# Fitting a Minibinder to a Vibrio DUF3077 Protein

A lone tyrosine sits in a largely helical site, in the company of leucines, isoleucines and several acidic side chains. The site belongs to our target, a DUF3077 domain-containing protein from Vibrio.

The target's sequence: MSNERITFKPTIEQYNAFSSEPEVQRMFAVAAALELIQADVAGTTENKTCSLLQGHMERLSSYADNIQEALKVK

The starting binder, 88 residues long: SRRFYLILAEKNAGISEEEREELEKNIDKELEKYDLEAMALAIPNEDGSYTFALSIDDKGMSLPFSFEAKSAKEAEKIILKIIKDVEN

Structure prediction before any mutation:
């Protein structure tokens, strides 16, 4: 069995292990956002993929911000 | 530990904090039954509905889904069905 793919999916333990390395936490959030964008684009059956992807890329930073906010320990 | 997060693509006046938290709680409980983890992004559409991009992590494999729903409650029902289908 080959290596399984590394997924975007953060856990509270994994994400918070990098609390002293904000650049790594940001990379994690961006990767998660890209995977969610890919999920949406892959599910689209109409000829709007180019336009849909353009909109997502314009909002990528905001998605990552929101992901980081959601992963904060409460 | 939480297994599910619903991310709002922007400030969504149509999905309240209470609705989001209730959805997250119910989905988290279902994911725990199957030892799954997942994350979803809610994207508001022009007609007042939402596109939900859902990714389920099953033993290190990312399973992508996308669907439309008119409310958090409808989205919850769809996500719960998808989770059960993943395990069958």
């Amino acid at each position: 069995m080959s290596n399984e793919r590394i997924t975007f999916k953060p856990t509270i333990e994994q994400y918070n292990a990098f609390s002293s390395e904000p650049e790594v936490q940001r990379m994690f959030a961006v990767a998660a956002a890209l995977e969610l964008i890919q999920a949406d684009v892959a599910g689209t059956t109409e000829n709007k993929t180019c336009s849909l992807l353009q909109g997502h890329m314009e909002r990528l930073s905001s998605y990552a911000d929101n992901i980081q906010e959601a992963l904060k320990v409460k | 530990s939480r297994r599910f997060y619903l991310i709002l693509a922007e400030k969504n006046a149509g999905i309240s904090e209470e609705e989001r938290e209730e959805l997250e709680k119910n989905i988290d409980k279902e994911l725990e039954k199957y030892d799954l983890e997942a994350m979803a992004l809610a994207i508001p559409n022009e007609d007042g509905s939402y596109t939900f991009a859902l990714s389920i992590d099953d033993k290190g494999m990312s399973l992508p889904f996308s669907f439309e729903a008119k409310s958090a409650k409808e989205a919850e029902k769809i996500i719960l069905k998808i989770i059960k289908d993943v395990e069958n």

Every structure and verdict here comes from computation, with no measured affinity behind it. The binder presents four strands to the target, and each mutant is built on the best design so far, the incumbent.

## The sheet against the target's helices

We begin with R2W+A9W+A53Y. The binder's loop residues Arg2 and Ala9 respectively graze target Ala70 and rest on Tyr63, while its Ala53, on strand 3, meets target Asp40. What verdict describes the predicted effect on binding? Decline. No reliable pose emerges. Large rings may not fit where alanines sat, though no single substitution can be blamed.

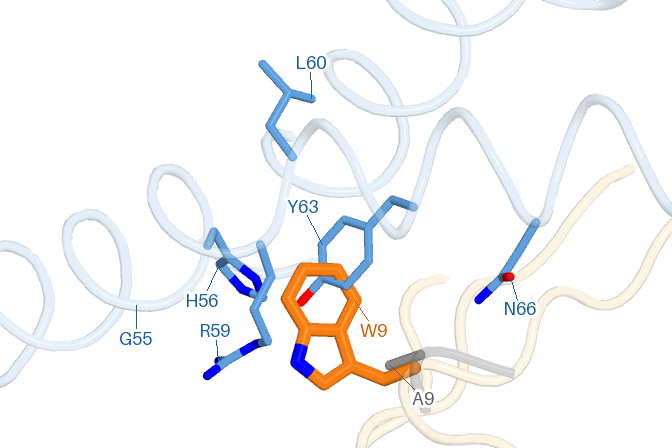
A9W is laid onto the earlier pose, with the old side chain gray, the new one orange, and target residues including Arg59 and Tyr63 blue. Throughout, dashed lines are the polar contacts of just the one model drawn; the text goes by what most predictions agree on, which may be fewer bonds.

S1V+A53L changes the binder's Ser1, which has no steady partner, and again its Ala53, opposite target Asp40. Is it predicted to compromise binding? Yes, it is. The binder cannot be placed with confidence, and a second setback with a larger residue 53 suggests that space there is tight.

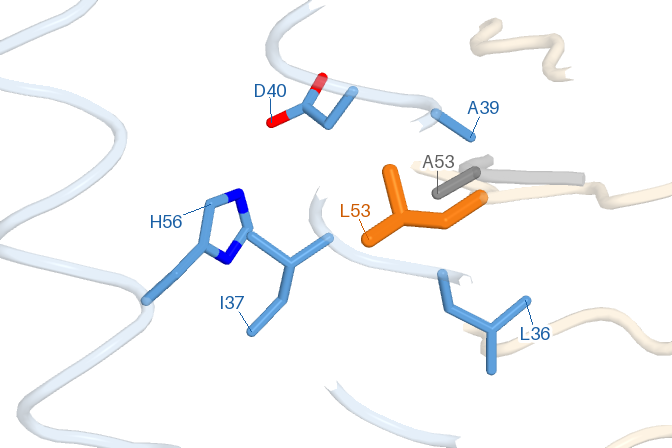
A53L appears with target Leu36, Ala39 and Asp40.

In I7L+M39K+L41V, binder Ile7 on strand 1 starts against target Asn66 and Ile67. On strand 2, binder Met39 and Leu41 share target Leu36 and reach its Phe8 and Tyr63, respectively. Would you expect an improvement on the incumbent? No, the prediction is a step backward, with no dependable pose. Adding charge and trimming a side chain plausibly spoil a hydrophobic patch.

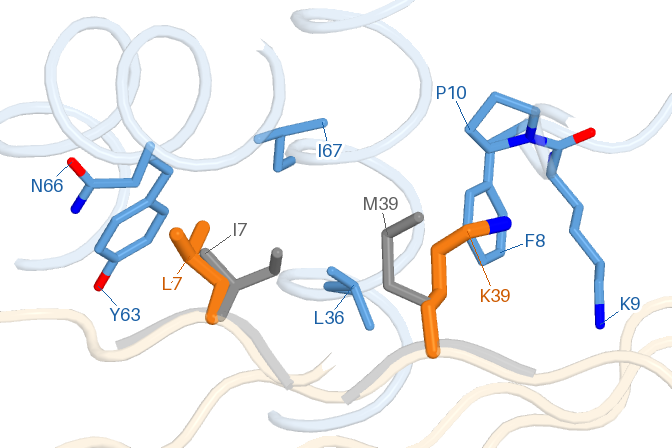
M39K and I7L are overlaid on the earlier pose, near target Phe8, Leu36 and Ile67.

R2E+L41K replaces binder Arg2, which brushes target Ala70, and binder Leu41, which lies against target Leu36 and Tyr63. Is it true that recognition would suffer? True, as modelled. The placement becomes uncertain, perhaps because lysine must shed water to enter a nonpolar contact.

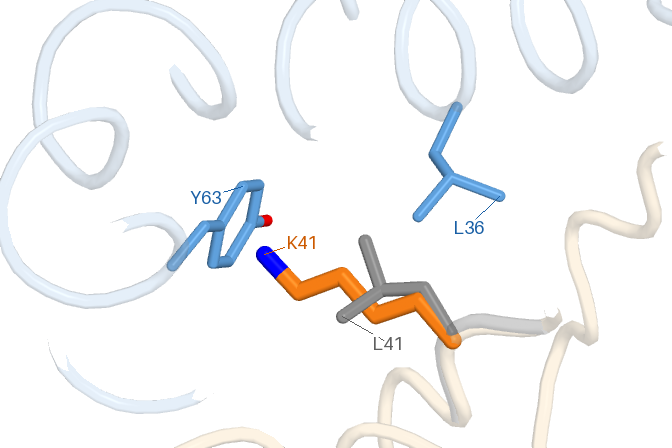
L41K is superimposed on the earlier pose beside target Leu36 and Tyr63.

Consider D57E+G60W+S66Y. Binder Asp57, on strand 3, hydrogen-bonds to target Thr7 and touches Lys9. The binder's loop Gly60 skims target Arg5 and Thr7, and its Ser66, on strand 4, hydrogen-bonds to target Asp40. Does this make a better binder? No, a worse one is predicted. No convincing complex forms, and since all three residues grow, crowding is a reasonable guess.

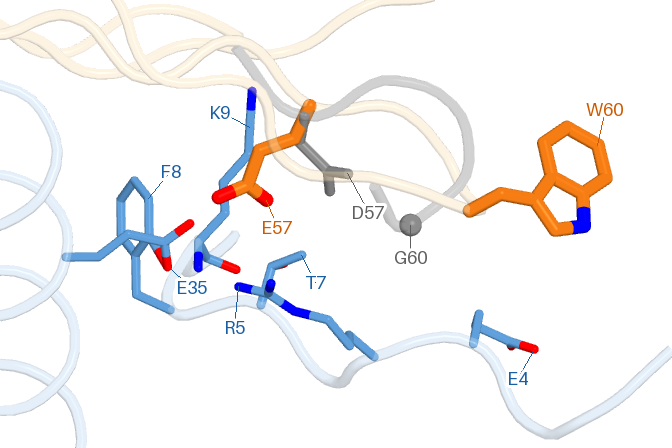
D57E and G60W are laid onto the earlier pose near target Arg5, Thr7 and Lys9.

I7N+S66N puts asparagines in place of binder Ile7, against target Asn66 and Ile67, and binder Ser66, bonded to target Asp40. How should its predicted binding rank? Below the incumbent's. The pose is unresolved. An amide may be a poor partner for target Ile67, or the serine's bond may be missed.

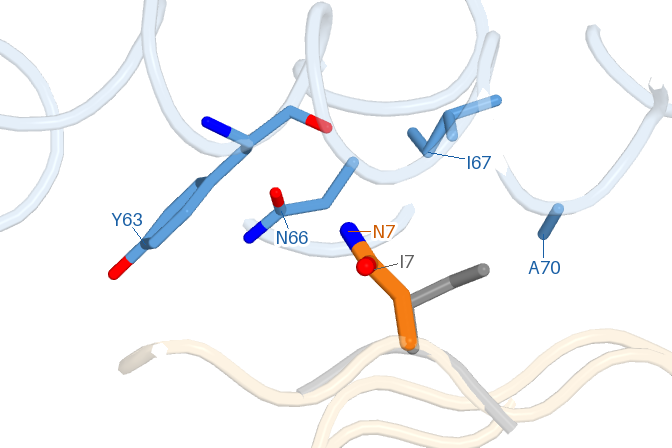
I7N is set on the earlier pose among target Tyr63, Asn66, Ile67 and Ala70.

## Around the target's Lys9

E37D+D57R shortens binder Glu37, on strand 2 and salt-bridged to target Lys9, and reverses the charge of binder Asp57, beside target Thr7 and Lys9. What is the predicted consequence? Improvement, and this mutant becomes the incumbent. Binder Asp37 touches Lys9 without the bridge, while binder Arg57 lies along target Thr7 and Phe8. That packing may outweigh a new, presumably repulsive approach of binder Arg3 to Lys9.

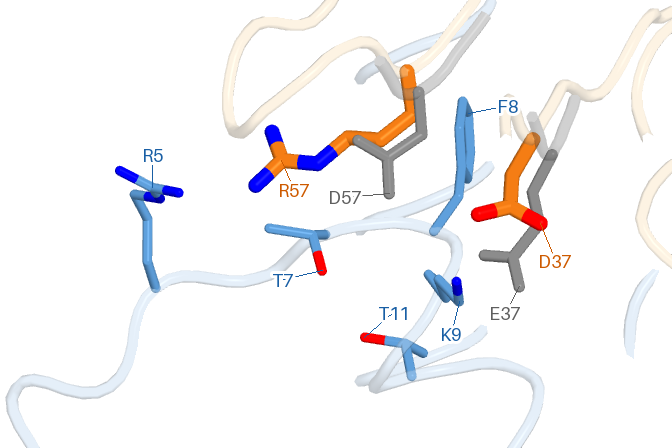
D57R and E37D are shown with target Thr7, Phe8 and Lys9.

D35V+D37Y removes two binder acids: Asp35, in a loop at the fringe of target Lys9, and Asp37, directly against it. Does this compromise predicted binding? Yes, severely. No trustworthy pose remains. Losing negative charge near a lysine could be responsible, as could the tyrosine's bulk.

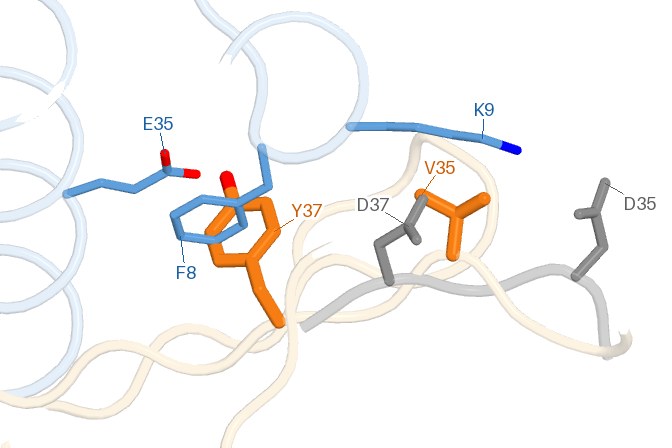
D37Y and D35V are overlaid on the earlier pose with target Phe8, Lys9 and Glu35.

L8A+R57F alters binder Leu8, whose backbone on strand 1 hydrogen-bonds to target Asn66, and binder Arg57, against target Thr7 and Phe8. Is an improvement predicted? Yes, and both substitutions carry forward. The backbone bond survives, binder Phe57 spreads across target Thr7 through Pro10, and binder Ser62 reaches Thr7 too. Binder Arg3 no longer sits near target Lys9. Broader packing and less repulsion are likely reasons, though neither substitution is tested alone.

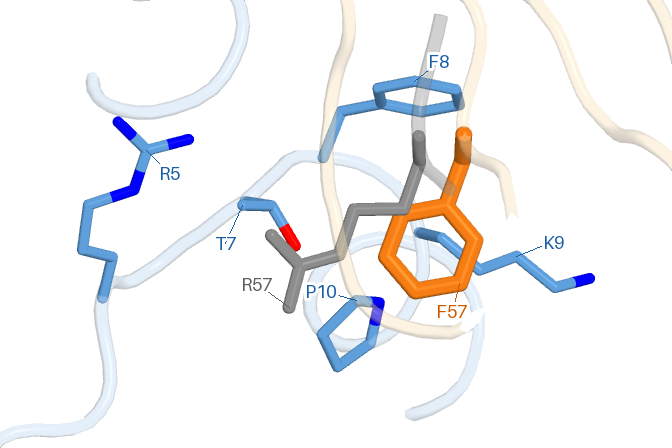
R57F appears beside target Thr7, Phe8, Lys9 and Pro10.

## The first and fourth strands and their surroundings

Y5F+K29E takes the hydroxyl from binder Tyr5, on strand 1 against target Ile12, Ala70 and Leu71, and reverses the charge of binder Lys29, a helix residue with no steady contact. Suppose I claim that recognition would be impaired: does the prediction agree? It does. The binder adopts a different pose, with its Phe5 on target Leu53, Gln54 and Met57. The contacts do not explain why it moves.

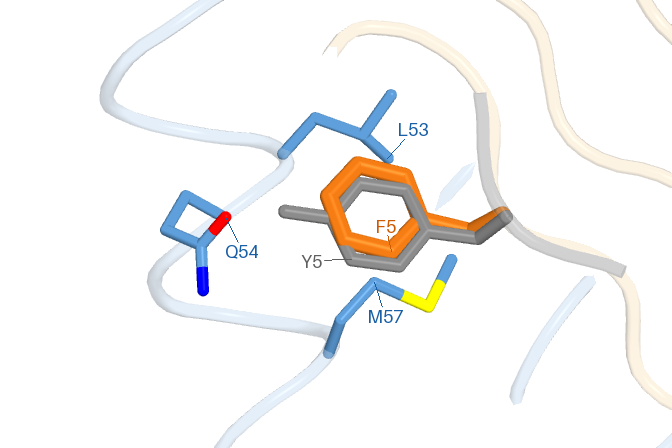
Y5F is shown with target Leu53, Gln54 and Met57, the old binder laid onto the new pose.

In L54D+S66W, binder Leu54 on strand 3 starts out just reaching target Ala39, while binder Ser66 bonds to target Asp40 and nestles against Gly43. Is the result a better binder? No, it is predicted to be far worse, and it finds no settled position. Tryptophan may be too large here, or aspartate may destabilize the strand.

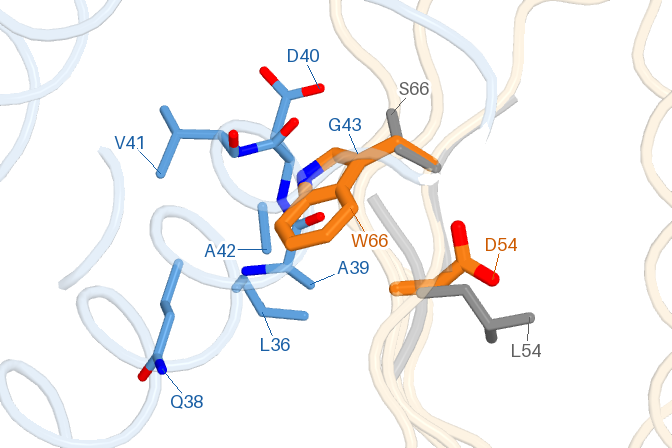
S66W and L54D are superimposed on the earlier pose near target Ala39, Asp40 and Gly43.

Y5F+K29E+D37E revisits binder Tyr5, on target Ile12, Ala70 and Leu71, and the binder's unengaged Lys29. It also lengthens binder Asp37, which by now touches target Phe8 and salt-bridges to Lys9. Where should its predicted binding rank? Far below the incumbent's, without a credible pose. Adding D37E apparently deepens the loss seen with Y5F+K29E, for reasons the contacts cannot show.

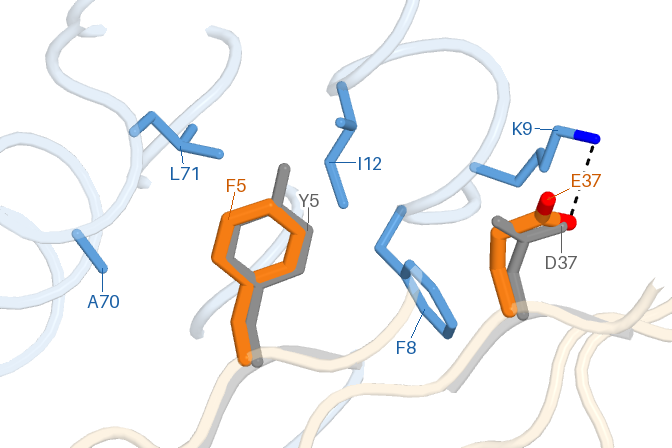
Y5F and D37E appear with target Phe8, Lys9, Ile12, Ala70 and Leu71.

Y5F+D37E+F57R changes the same binder Tyr5 and Asp37, with the same partners, along with binder Phe57, which covers target Thr7 through Pro10. Which word fits the predicted effect? Improvement, giving us a new incumbent.

The pose shifts. Binder Phe5 settles among target Ile12, Ile67 and Leu71, a nonpolar setting suited to a plain ring. Binder Glu37 hydrogen-bonds to target Thr11 and the backbone of Ile12 and Glu13, and binder Arg57 salt-bridges to target Glu35 despite the like charge of Lys9 nearby. The binder's first two residues also gain contacts, while its Ala8 loses the bond to target Asn66 and its Met39 and Ser55 leave target Phe8. Since Y5F and D37E also appear in a losing mutant, their value seems to depend on their company.

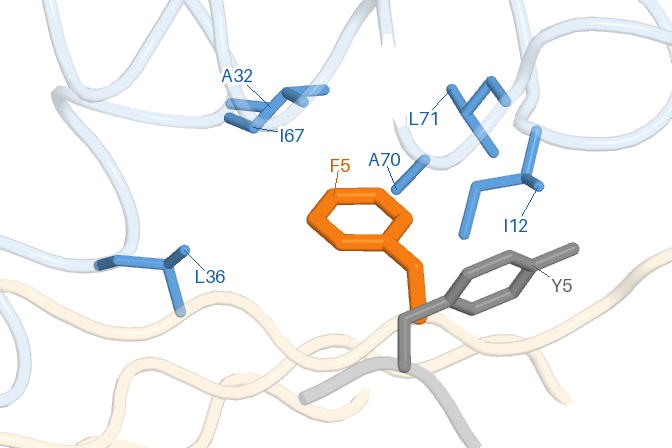
Y5F is shown among target Ile12, Ile67, Ala70 and Leu71.

## The periphery and the central contacts

L36I+N45K+V86I changes the binder's Leu36 in a loop, Asn45 on strand 2 and Val86 on helix 2, none in steady contact with the target. Does it compromise binding? No, an improvement is predicted, and all three are kept. The new residues make no steady contact either, so the interface offers no explanation. An effect on the binder's own fold or charge is possible.

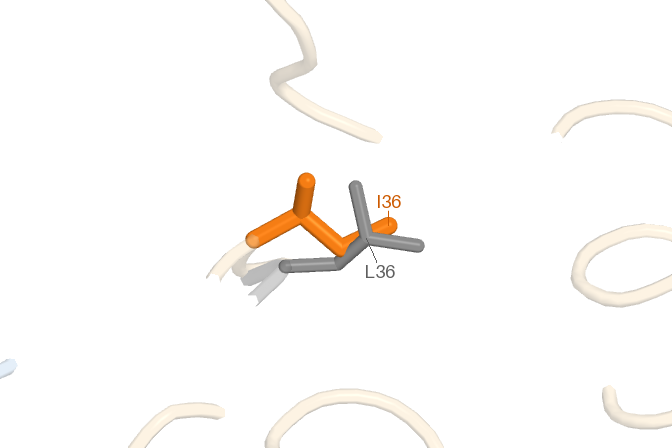
The binder's L36I is shown with no target residue close enough to draw.

R3K+M39L+A53T involves binder Arg3, in a loop grazing target Ile12 and Glu13; binder Met39, now on target Ala32 and Leu36; and binder Ala53, on target Ala39 and Asp40. Would you expect it to surpass the incumbent? No, the prediction is a large step backward, with no reliable placement. Branched side chains may fit poorly where flexible methionine and small alanine sat, though their effects are not separated.

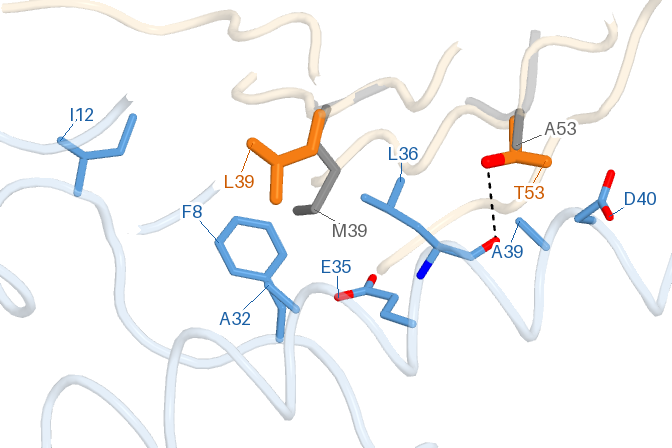
M39L and A53T appear with target Ala32, Leu36, Ala39 and Asp40.

I7W+S62H enlarges binder Ile7, which contacts target Leu36, Tyr63, Asn66 and Ile67, and binder Ser62, on strand 4 and hydrogen-bonded to target Glu35. Is it true that recognition would be impaired? True, and greatly so in the prediction. The pose shifts: binder Trp7 reaches target Ala32 but leaves Tyr63 and Asn66, and binder His62 hardly meets Glu35. Binder Ala9 gains a backbone bond to target Asn66, but the binder's first two residues lose contacts. The extra bulk probably pushes the sheet out of place.

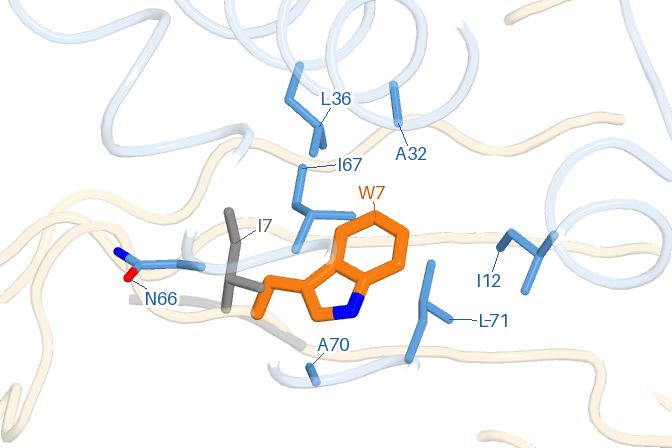
I7W is shown with target Ala32, Leu36, Asn66 and Ile67.

F4N+I43S puts polar residues in place of binder Phe4, on strand 1 and brushing target Ile12, and binder Ile43, on strand 2 against target Asp40. Does that make a better binder? No, a much worse one is predicted. Binder Asn4 still only brushes Ile12, and binder Ser43 has no steady partner. The binder's Arg3 takes over from Arg2 in bonding to the backbone of target Ala70, while its Ser1 releases target Glu13. Lost packing or a less stable sheet could account for the drop.

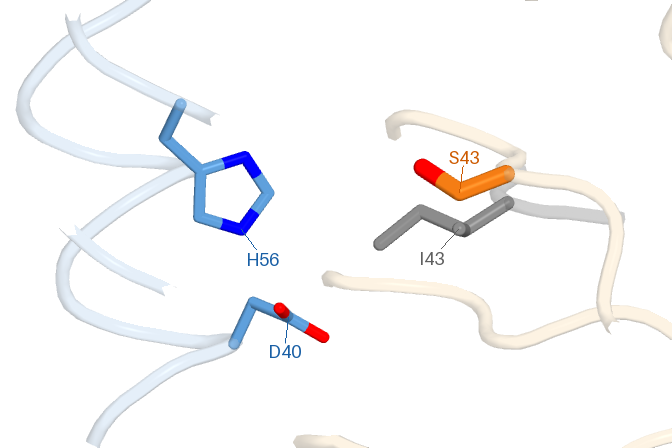
I43S appears beside target Asp40 and His56.

## The whole interface

The best design is the incumbent established by L36I+N45K+V86I, which also carries Y5F, L8A and D57R relative to the start. Its modelled interface is confident, and it is predicted to bind far better than the starting design.

Its sequence: SRRFFLIAAEKNAGISEEEREELEKNIDKELEKYDIEAMALAIPKEDGSYTFALSIRDKGMSLPFSFEAKSAKEAEKIILKIIKDIEN

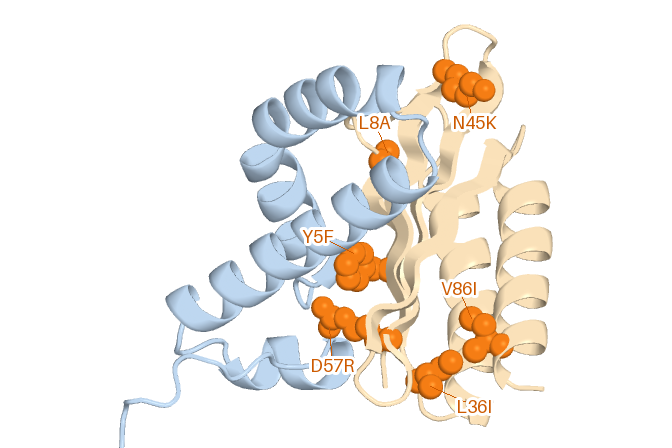
The final complex shows the target in pale blue and the binder in pale orange, with side chains that differ from the start as orange spheres.

What, then, does this target want? The predictions favor a hydrophobic center on the first two strands. Binder Phe5 supplies a ring for target Ile12, Phe28, Ile67 and Leu71, while binder Ile7, Met39 and Leu41 together cover target Leu36 and Tyr63 with medium-sized nonpolar side chains. Binder Ile43, Ala53 and Pro64 extend the packing over target Ala39 and Asp40.

Around that center, they favor matched polar partners. Target Glu35 takes hydrogen bonds from binder Ser55 and Ser62 and a salt bridge from binder Arg57. Binder Glu37 bonds to the backbone of target Ile12, binder Glu10 pairs with target Arg59, and the binder's Ser1 and Arg2 hold target Glu13 and the backbone of Ala70.

They disfavor lysine at binder positions 39 and 41, a polar or very bulky residue at 7, and larger side chains at 9, 53, 62 and 66. Each warning comes from substitutions made in combination, but together they suggest keeping the center nonpolar and the small contact residues small.